The target is the bacterial phosphocarrier protein HPr.

Target sequence: MTERTVTVTNQAGIHTRPASIIVRTASNFEAEIIIQRGAYEINGKSVIGVMTLAAEQGVELTLRADGPDESEALAALADLFARGFGETAPDESSANDDS

Starting nanobody, numbered sequentially along the chain: DVQLVESGGGLVQPGGSLRLSCAASGDLSSDTSMGWYRQAPGKQRELVATITSSGYRMYADSVKGRFTISRDNAKNTVYLQMNSLRPEDTAVYYCNALDFISTTTVRQYWGQGTLVTVSS

In silico complex, binder last:
Amino acid sequence: MTERTVTVTNQAGIHTRPASIIVRTASNFEAEIIIQRGAYEINGKSVIGVMTLAAEQGVELTLRADGPDESEALAALADLFARGFGETAPDESSANDDS
Amino acid sequence: DVQLVESGGGLVQPGGSLRLSCAASGDLSSDTSMGWYRQAPGKQRELVATITSSGYRMYADSVKGRFTISRDNAKNTVYLQMNSLRPEDTAVYYCNALDFISTTTVRQYWGQGTLVTVSS
Repeated sequence: MTERTVTVTNQAGIHTRPASIIVRTASNFEAEIIIQRGAYEINGKSVIGVMTLAAEQGVELTLRADGPDESEALAALADLFARGFGETAPDESSANDDS
Repeated sequence: DVQLVESGGGLVQPGGSLRLSCAASGDLSSDTSMGWYRQAPGKQRELVATITSSGYRMYADSVKGRFTISRDNAKNTVYLQMNSLRPEDTAVYYCNALDFISTTTVRQYWGQGTLVTVSS
């Protein structure tokens, strides 16, 4: 079992489209996926579960995976969260080569 | 520092194909996700495709079945094969890399972009 912390970065938070992307991605892996917000835990392969997180921008979540592909599953999900599910404006100040 | 250099853009007719390349120079960690975004005139930049360090691929719905992303980890290079191109694919295509340095630190890098024009 492996855990990884992610933050919701997109302005709109986890609404229907990000939830569908999360579930679709998680469902490609054999590992069981649990998403935790505080004490609240949901099945990462359930659209209803993911929607009930009600996670707005800035919310931290714990991703837990248990299975033969758990590391790959967490890497794919962490990438989704970091990219804001494709909803983050790409012209923000974290541009390349700025130190 | 990391720099991303795109190539492969150009003018192509509808139904045609192009292959974009993006080479990363500098020190990326072993936990790096690479991808492509595009921006049409007057529109916001949108995600096109990503590929994780383990090879997991994701695509925007608008390009599924037509575009294929791949990577050569030894060369730190990502490719985008674009088939069955349509006029609505016309955009500047930007290479992107997310380097997961630690559990709390992610660095993002952008290329300068390469223009793809699909026009008869």

Every structure and binding effect described here is computed rather than measured.

## Candidate 1

Which way does binding move with Y56F+Y109F? It is predicted to stay about level, so the starting design remains the running best. In CDR2, Phe56 loses the tyrosine's hydrogen bond to HPr's Asn28 but still lies against Thr25, Asn28, Phe29 and Ala76. In CDR3, Phe109 keeps its contact with HPr's Asn96. Both hydroxyls seem dispensable.

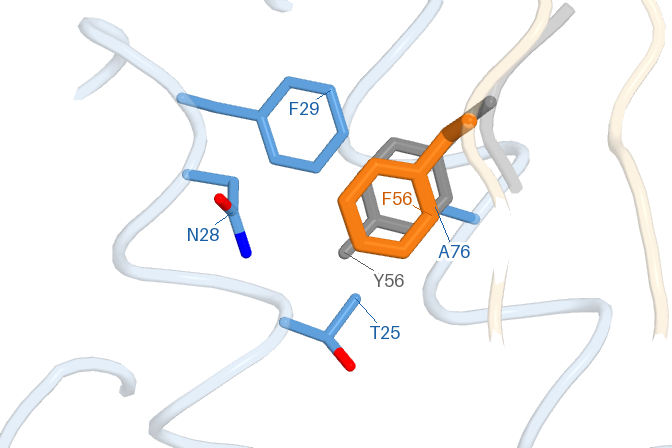
Y56F beside HPr's Thr25, Asn28, Phe29 and Ala76, with the old side chain gray, the new one orange and target residues blue. The close-ups each come from a single predicted structure, whose polar contacts are dashed; a bond that most other predictions lack is treated as absent in the text.

## Candidate 2

Suppose N96L enters the binder: what happens to binding? It is expected to weaken greatly. The binder's Asn96, in CDR3, hydrogen-bonds to HPr's Arg83, and with leucine no reliable binding pose emerges. Leucine's side chain cannot accept a hydrogen bond, which probably leaves the arginine short of a partner.

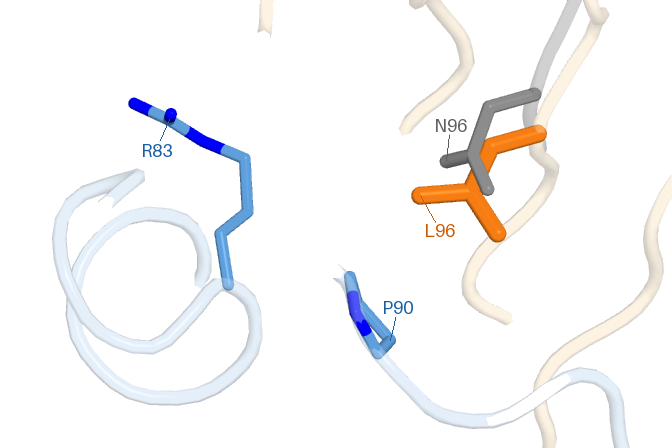
N96L with HPr's Arg83 and Pro90.

## Candidate 3

Does T52Y+Q108H improve the binder? It appears not: predicted binding is far worse, and the pose is uncertain. Thr52 in CDR2 only grazes HPr's Ala75, Ala76 and Asp79, while Gln108 in CDR3 brushes its Ala95 and Asn96. Tyrosine may crowd the target helix, but either mutation could be responsible.

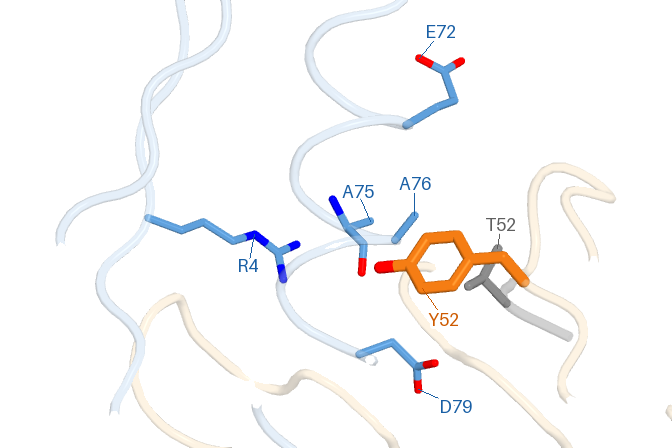
T52Y among HPr's Arg4, Glu72, Ala75, Ala76 and Asp79.

## Candidate 4

Is the binder worse than the running best after S33N? Yes, far worse in the prediction. Ser33 in CDR1 hydrogen-bonds to HPr's Asp79 and Arg83, with a further backbone bond to Arg83. The variant cannot be placed with confidence. Asparagine is polar too, but may be too large for this spot.

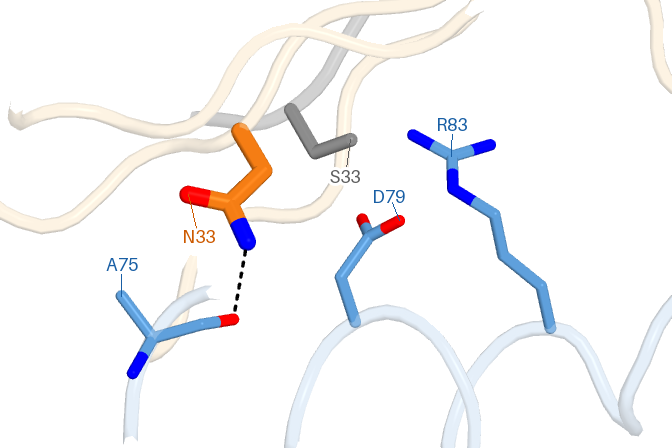
S33N with HPr's Ala75, Asp79 and Arg83.

## Candidate 5

If your budget covers only improvements, does T52V+Y56D qualify? It does not; computed binding drops steeply, with no dependable pose. Valine preserves Thr52's shape, whereas aspartate replaces the ring resting on HPr's Thr25, Asn28, Phe29 and Ala76 with a short, charged group. That makes Y56D the likelier cause, though it is not tested alone.

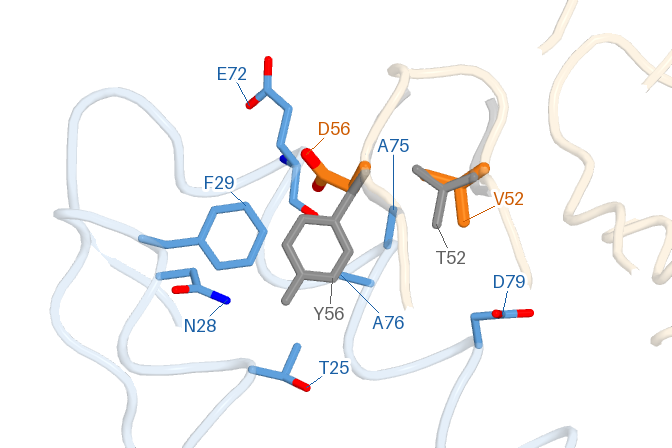
T52V+Y56D laid onto the earlier pose, near HPr's Thr25, Asn28, Phe29, Ala76 and Asp79.

## Candidate 6

In which direction does N96E+Q108K take binding? Downward, by prediction. Glu96 turns the hydrogen bond with HPr's Arg83 into a salt bridge, and Lys108 makes only glancing contacts. However, the binder's Ser33 loses its backbone bond to Arg83, and its Phe100 comes off HPr's Asp79. A new charge pair may not repay the disturbance around it.

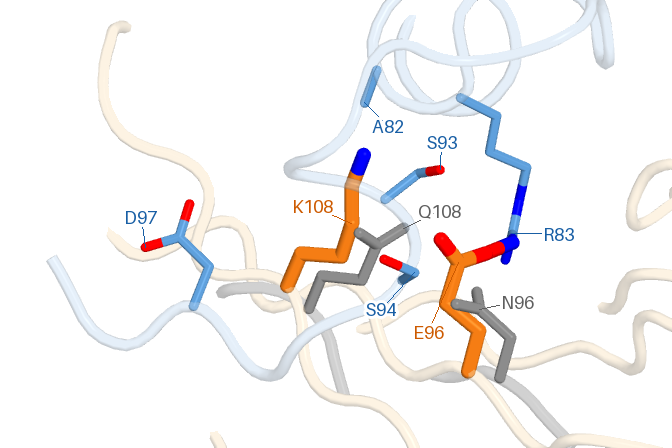
N96E+Q108K with HPr's Ala82, Arg83, Ser93, Ser94 and Asp97.

## Candidate 7

What would S54F+T104I do to binding? It is predicted to improve, and this candidate becomes the running best. In CDR2, Ser54 rests only on HPr's Glu72, while Phe54 covers Ser71, Glu72 and Ala75. Position 104 in CDR3 has no stable target contact before or after. The broader coverage is a plausible explanation, but the two mutations are not separated here.

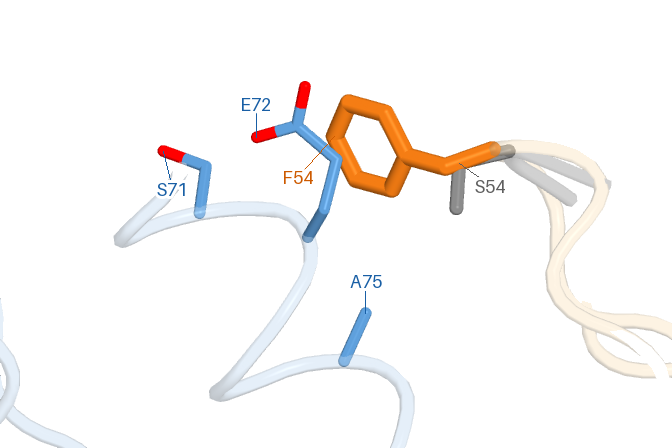
S54F with HPr's Ser71, Glu72 and Ala75.

## Candidate 8

Is the binder improved by Q108W? Apparently not; modelled binding is much weaker. Gln108 merely brushes Ser94 in HPr's C-terminal tail, yet tryptophan leaves the complex without a trustworthy pose. Losing so faint a contact explains little, so the bulky ring may simply lack room.

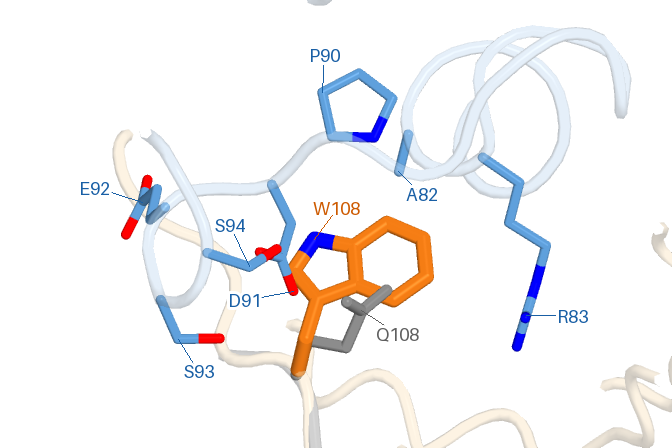
Q108W laid onto the earlier pose, near HPr's Ala82, Arg83 and Pro90 through Ser94.

## Candidate 9

Does T103R+Q108S leave the binder worse off? No, it is predicted to bind better, and both CDR3 mutations join the running best. Arg103 grazes HPr's Arg4 as well as Thr5, and Ser108 trades a light touch on Ser94 for Pro90 and Asp91. Firmer contacts appear elsewhere: the binder's Tyr37 and Trp110 meet HPr's Ala89, and its Leu98 meets Pro90. A smaller residue at 108 may let the tail settle closer.

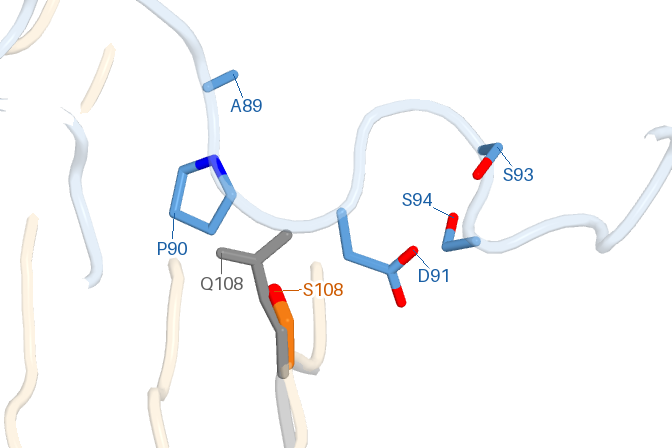
Q108S with HPr's Ala89, Pro90, Asp91, Ser93 and Ser94.

## Candidate 10

Would R103S earn a place on a budget reserved for gains? No; predicted binding is about flat, and Arg103 stays. Serine loses the faint contact with HPr's Arg4 and keeps the one with Thr5. The arginine side chain thus seems unnecessary, which points toward Q108S as the source of the previous gain.

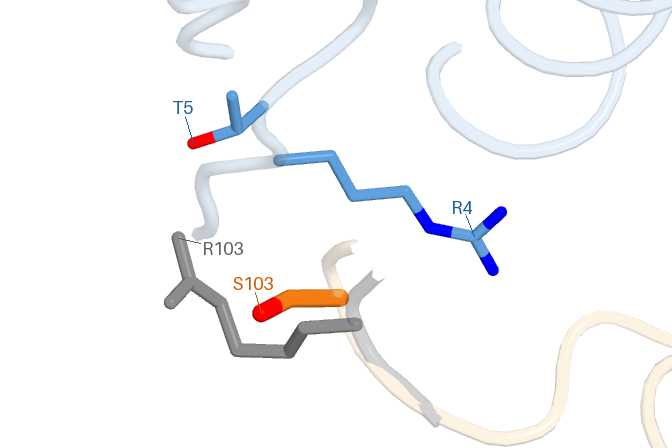
R103S with HPr's Arg4 and Thr5.

## Candidate 11

Where does binding go with Y56D+F100L? Sharply down in the prediction, with no convincing pose. Two aromatic rings disappear together: Tyr56, from the HPr patch around Phe29, and CDR3's Phe100, from HPr's Ala78, Asp79 and Ala82. This pair cannot show how much each loss matters.

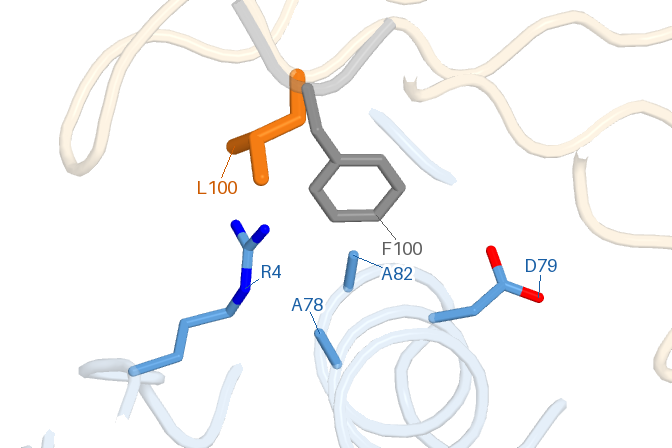
F100L laid onto the earlier pose, near HPr's Arg4, Ala78, Asp79 and Ala82.

## Candidate 12

Suppose F54T is introduced: what follows? Little change in binding is expected, and Phe54 stays. Threonine keeps HPr's Glu72 but gives up Ser71 and Ala75, and the binder's Tyr56 stops pressing on Asn28. Since these losses cost so little, the ring's extra reach does not by itself explain the gain from S54F+T104I.

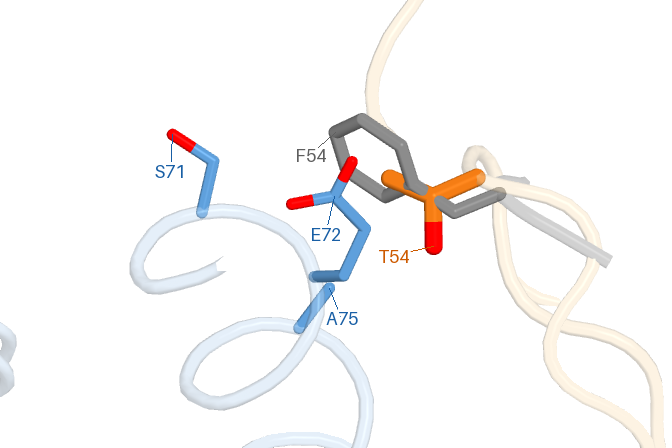
F54T with HPr's Ser71, Glu72 and Ala75.

## Candidate 13

Does S33D+T50K make a better binder? It seems not; computed binding is far poorer and the pose is unresolved. Ser33 and CDR2's Thr50 both contact HPr's Arg83. Aspartate could pair with that arginine but would also face HPr's Asp79, while lysine would bring positive charge beside Arg83. Repulsion and crowding are both plausible.

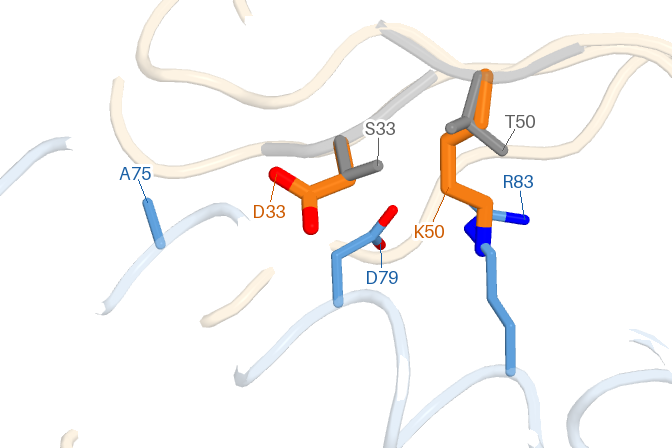
S33D+T50K laid onto the earlier pose, near HPr's Ala75, Asp79 and Arg83.

## Candidate 14

Is binding worse with F100L alone than in the running best? Yes, it is predicted to be much worse. Leucine gives up the ring's seat on HPr's Ala78, Asp79 and Ala82 and only skims Arg4. The binder's Val106 picks up Ala82, but its Asp31 loses a salt bridge to Arg4, its Ser33 stops packing against Asp79, and its Phe54 leaves Ser71. Hydrophobicity alone seems insufficient without the broad, flat ring.

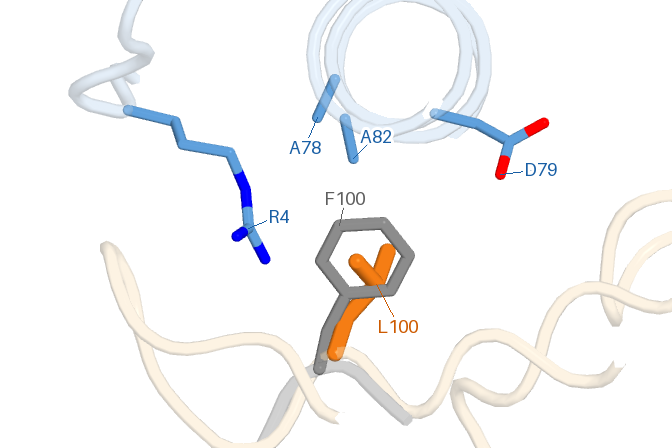
F100L with HPr's Arg4, Ala78, Asp79 and Ala82.

## Candidate 15

If you can afford only stronger binders, does T50I make the cut? It does not; modelled binding falls a long way. Isoleucine still lies against HPr's Arg83, but the pose shifts and the binder's Ser33 no longer sits snugly on Asp79. The added bulk or the missing hydroxyl may upset the fit around the arginine.

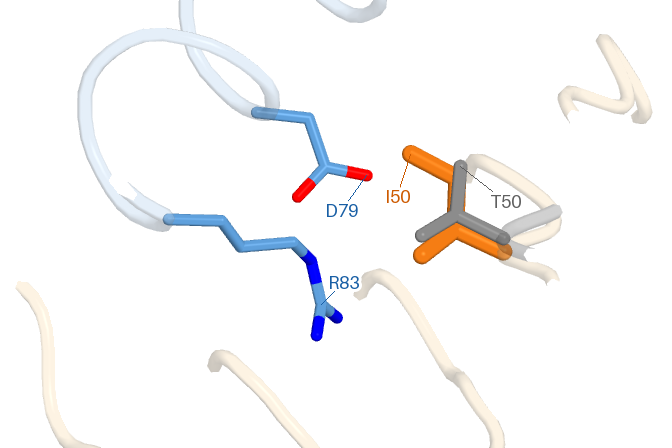
T50I with HPr's Asp79 and Arg83.

## Candidate 16

Which way does F100L+S102T push binding? Far downward, as computed. Leu100 only brushes HPr's Arg4, Ala75, Ala78 and Asp79, and the binder's Ser33 loses its packing against Asp79 and its backbone bond to Arg83. In CDR3, Thr102 gains a backbone hydrogen bond to HPr's Arg4, apparently too little to offset the missing ring.

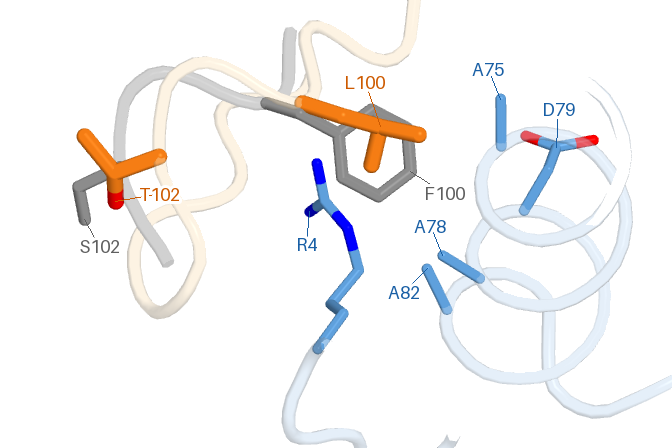
F100L+S102T with HPr's Arg4, Ala75, Ala78, Asp79 and Ala82.

## Candidate 17

What would happen to binding with S102G? It is expected to improve, making this the running best. Ser102 hardly touches HPr's Arg4, whereas Gly102 forms a backbone hydrogen bond to it. Threonine makes such a bond too, so glycine is not unique in this, but its flexibility may let the loop reach Arg4 with little strain.

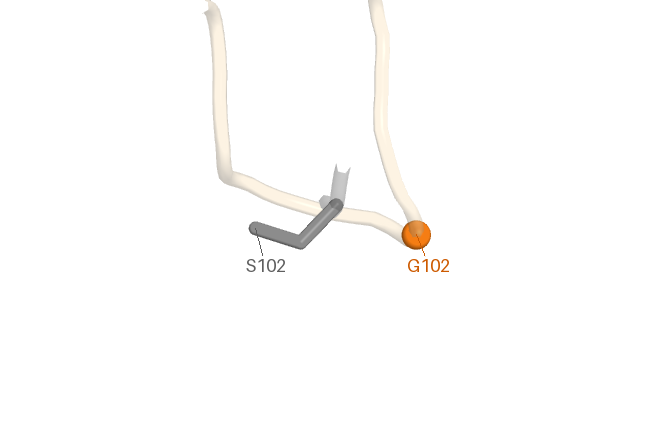
S102G, with no target residue close enough to be drawn.

## Candidate 18

Is the binder helped by F54G+S108T? It appears not; predicted binding worsens. Gly54 retains only a trace of contact with HPr's Glu72. Thr108 sits more firmly on HPr's Pro90, and the binder's Thr52 settles against Ala76 and Asp79. Meanwhile, CDR3 loses Phe100's packing and Gly102's bond at HPr's Arg4, along with Arg103's backbone bond to Thr5. Those losses may outweigh the gains, and either mutation could cause them.

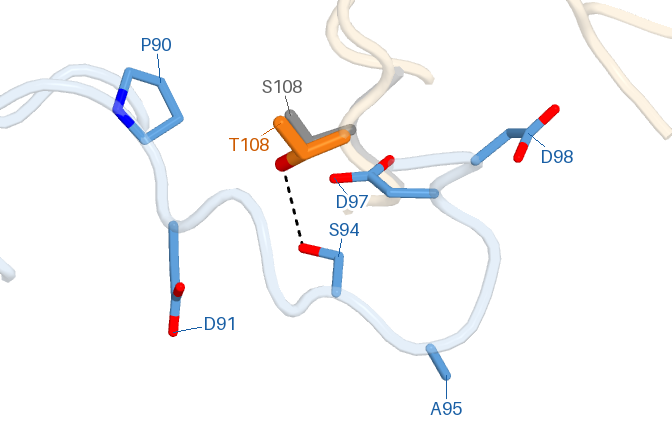
S108T with HPr's Pro90, Asp91, Ser94, Ala95, Asp97 and Asp98.

## Candidate 19

Does I104F bind worse than the running best? No, it is predicted to bind about the same, so Ile104 stays. By now isoleucine rests on HPr's Thr5, and phenylalanine does likewise. The binder's Arg103 gains a salt bridge to HPr's Glu3, without evident benefit.

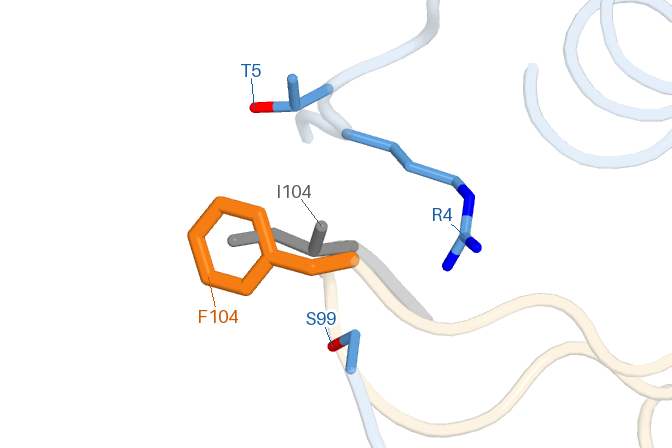
I104F with HPr's Arg4, Thr5 and Ser99.

## What HPr wants from a binder

The overall best is candidate 17, carrying S54F+S102G+T103R+T104I+Q108S. It is predicted to bind far better than the starting design, with a confidently modelled interface.

Final sequence: DVQLVESGGGLVQPGGSLRLSCAASGDLSSDTSMGWYRQAPGKQRELVATITSFGYRMYADSVKGRFTISRDNAKNTVYLQMNSLRPEDTAVYYCNALDFIGRITVRSYWGQGTLVTVSS

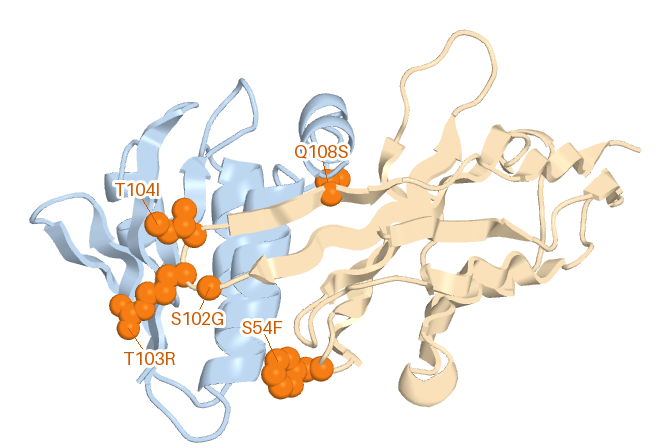
The whole final complex, with HPr pale blue, the binder pale orange and side chains that differ from the start as orange spheres.

The predictions favor a close-fitting, neutral, polar setting for HPr's Arg83. The binder's Ser33, Tyr37 and Asn96 hydrogen-bond to it, Thr50 and Leu98 lie against it, and Ser33 also holds HPr's Asp79. On the surrounding helices, they favor aromatic rings: phenylalanine at binder position 100 and, on evidence from paired mutations, tyrosine or phenylalanine at 56.

At the edges, they favor glycine at 102, where the CDR3 backbone meets HPr's Arg4 and Thr5, and probably a small residue such as serine at 108, beside the target's tail. Other binder positions are more forgiving: 54 accepts phenylalanine or threonine, 103 arginine or serine, and 104 isoleucine or phenylalanine.

The predictions argue against added bulk, charge or hydrophobicity at binder positions 33, 50 and 96, against leucine at 100 and tryptophan at 108, and probably against aspartate at 56.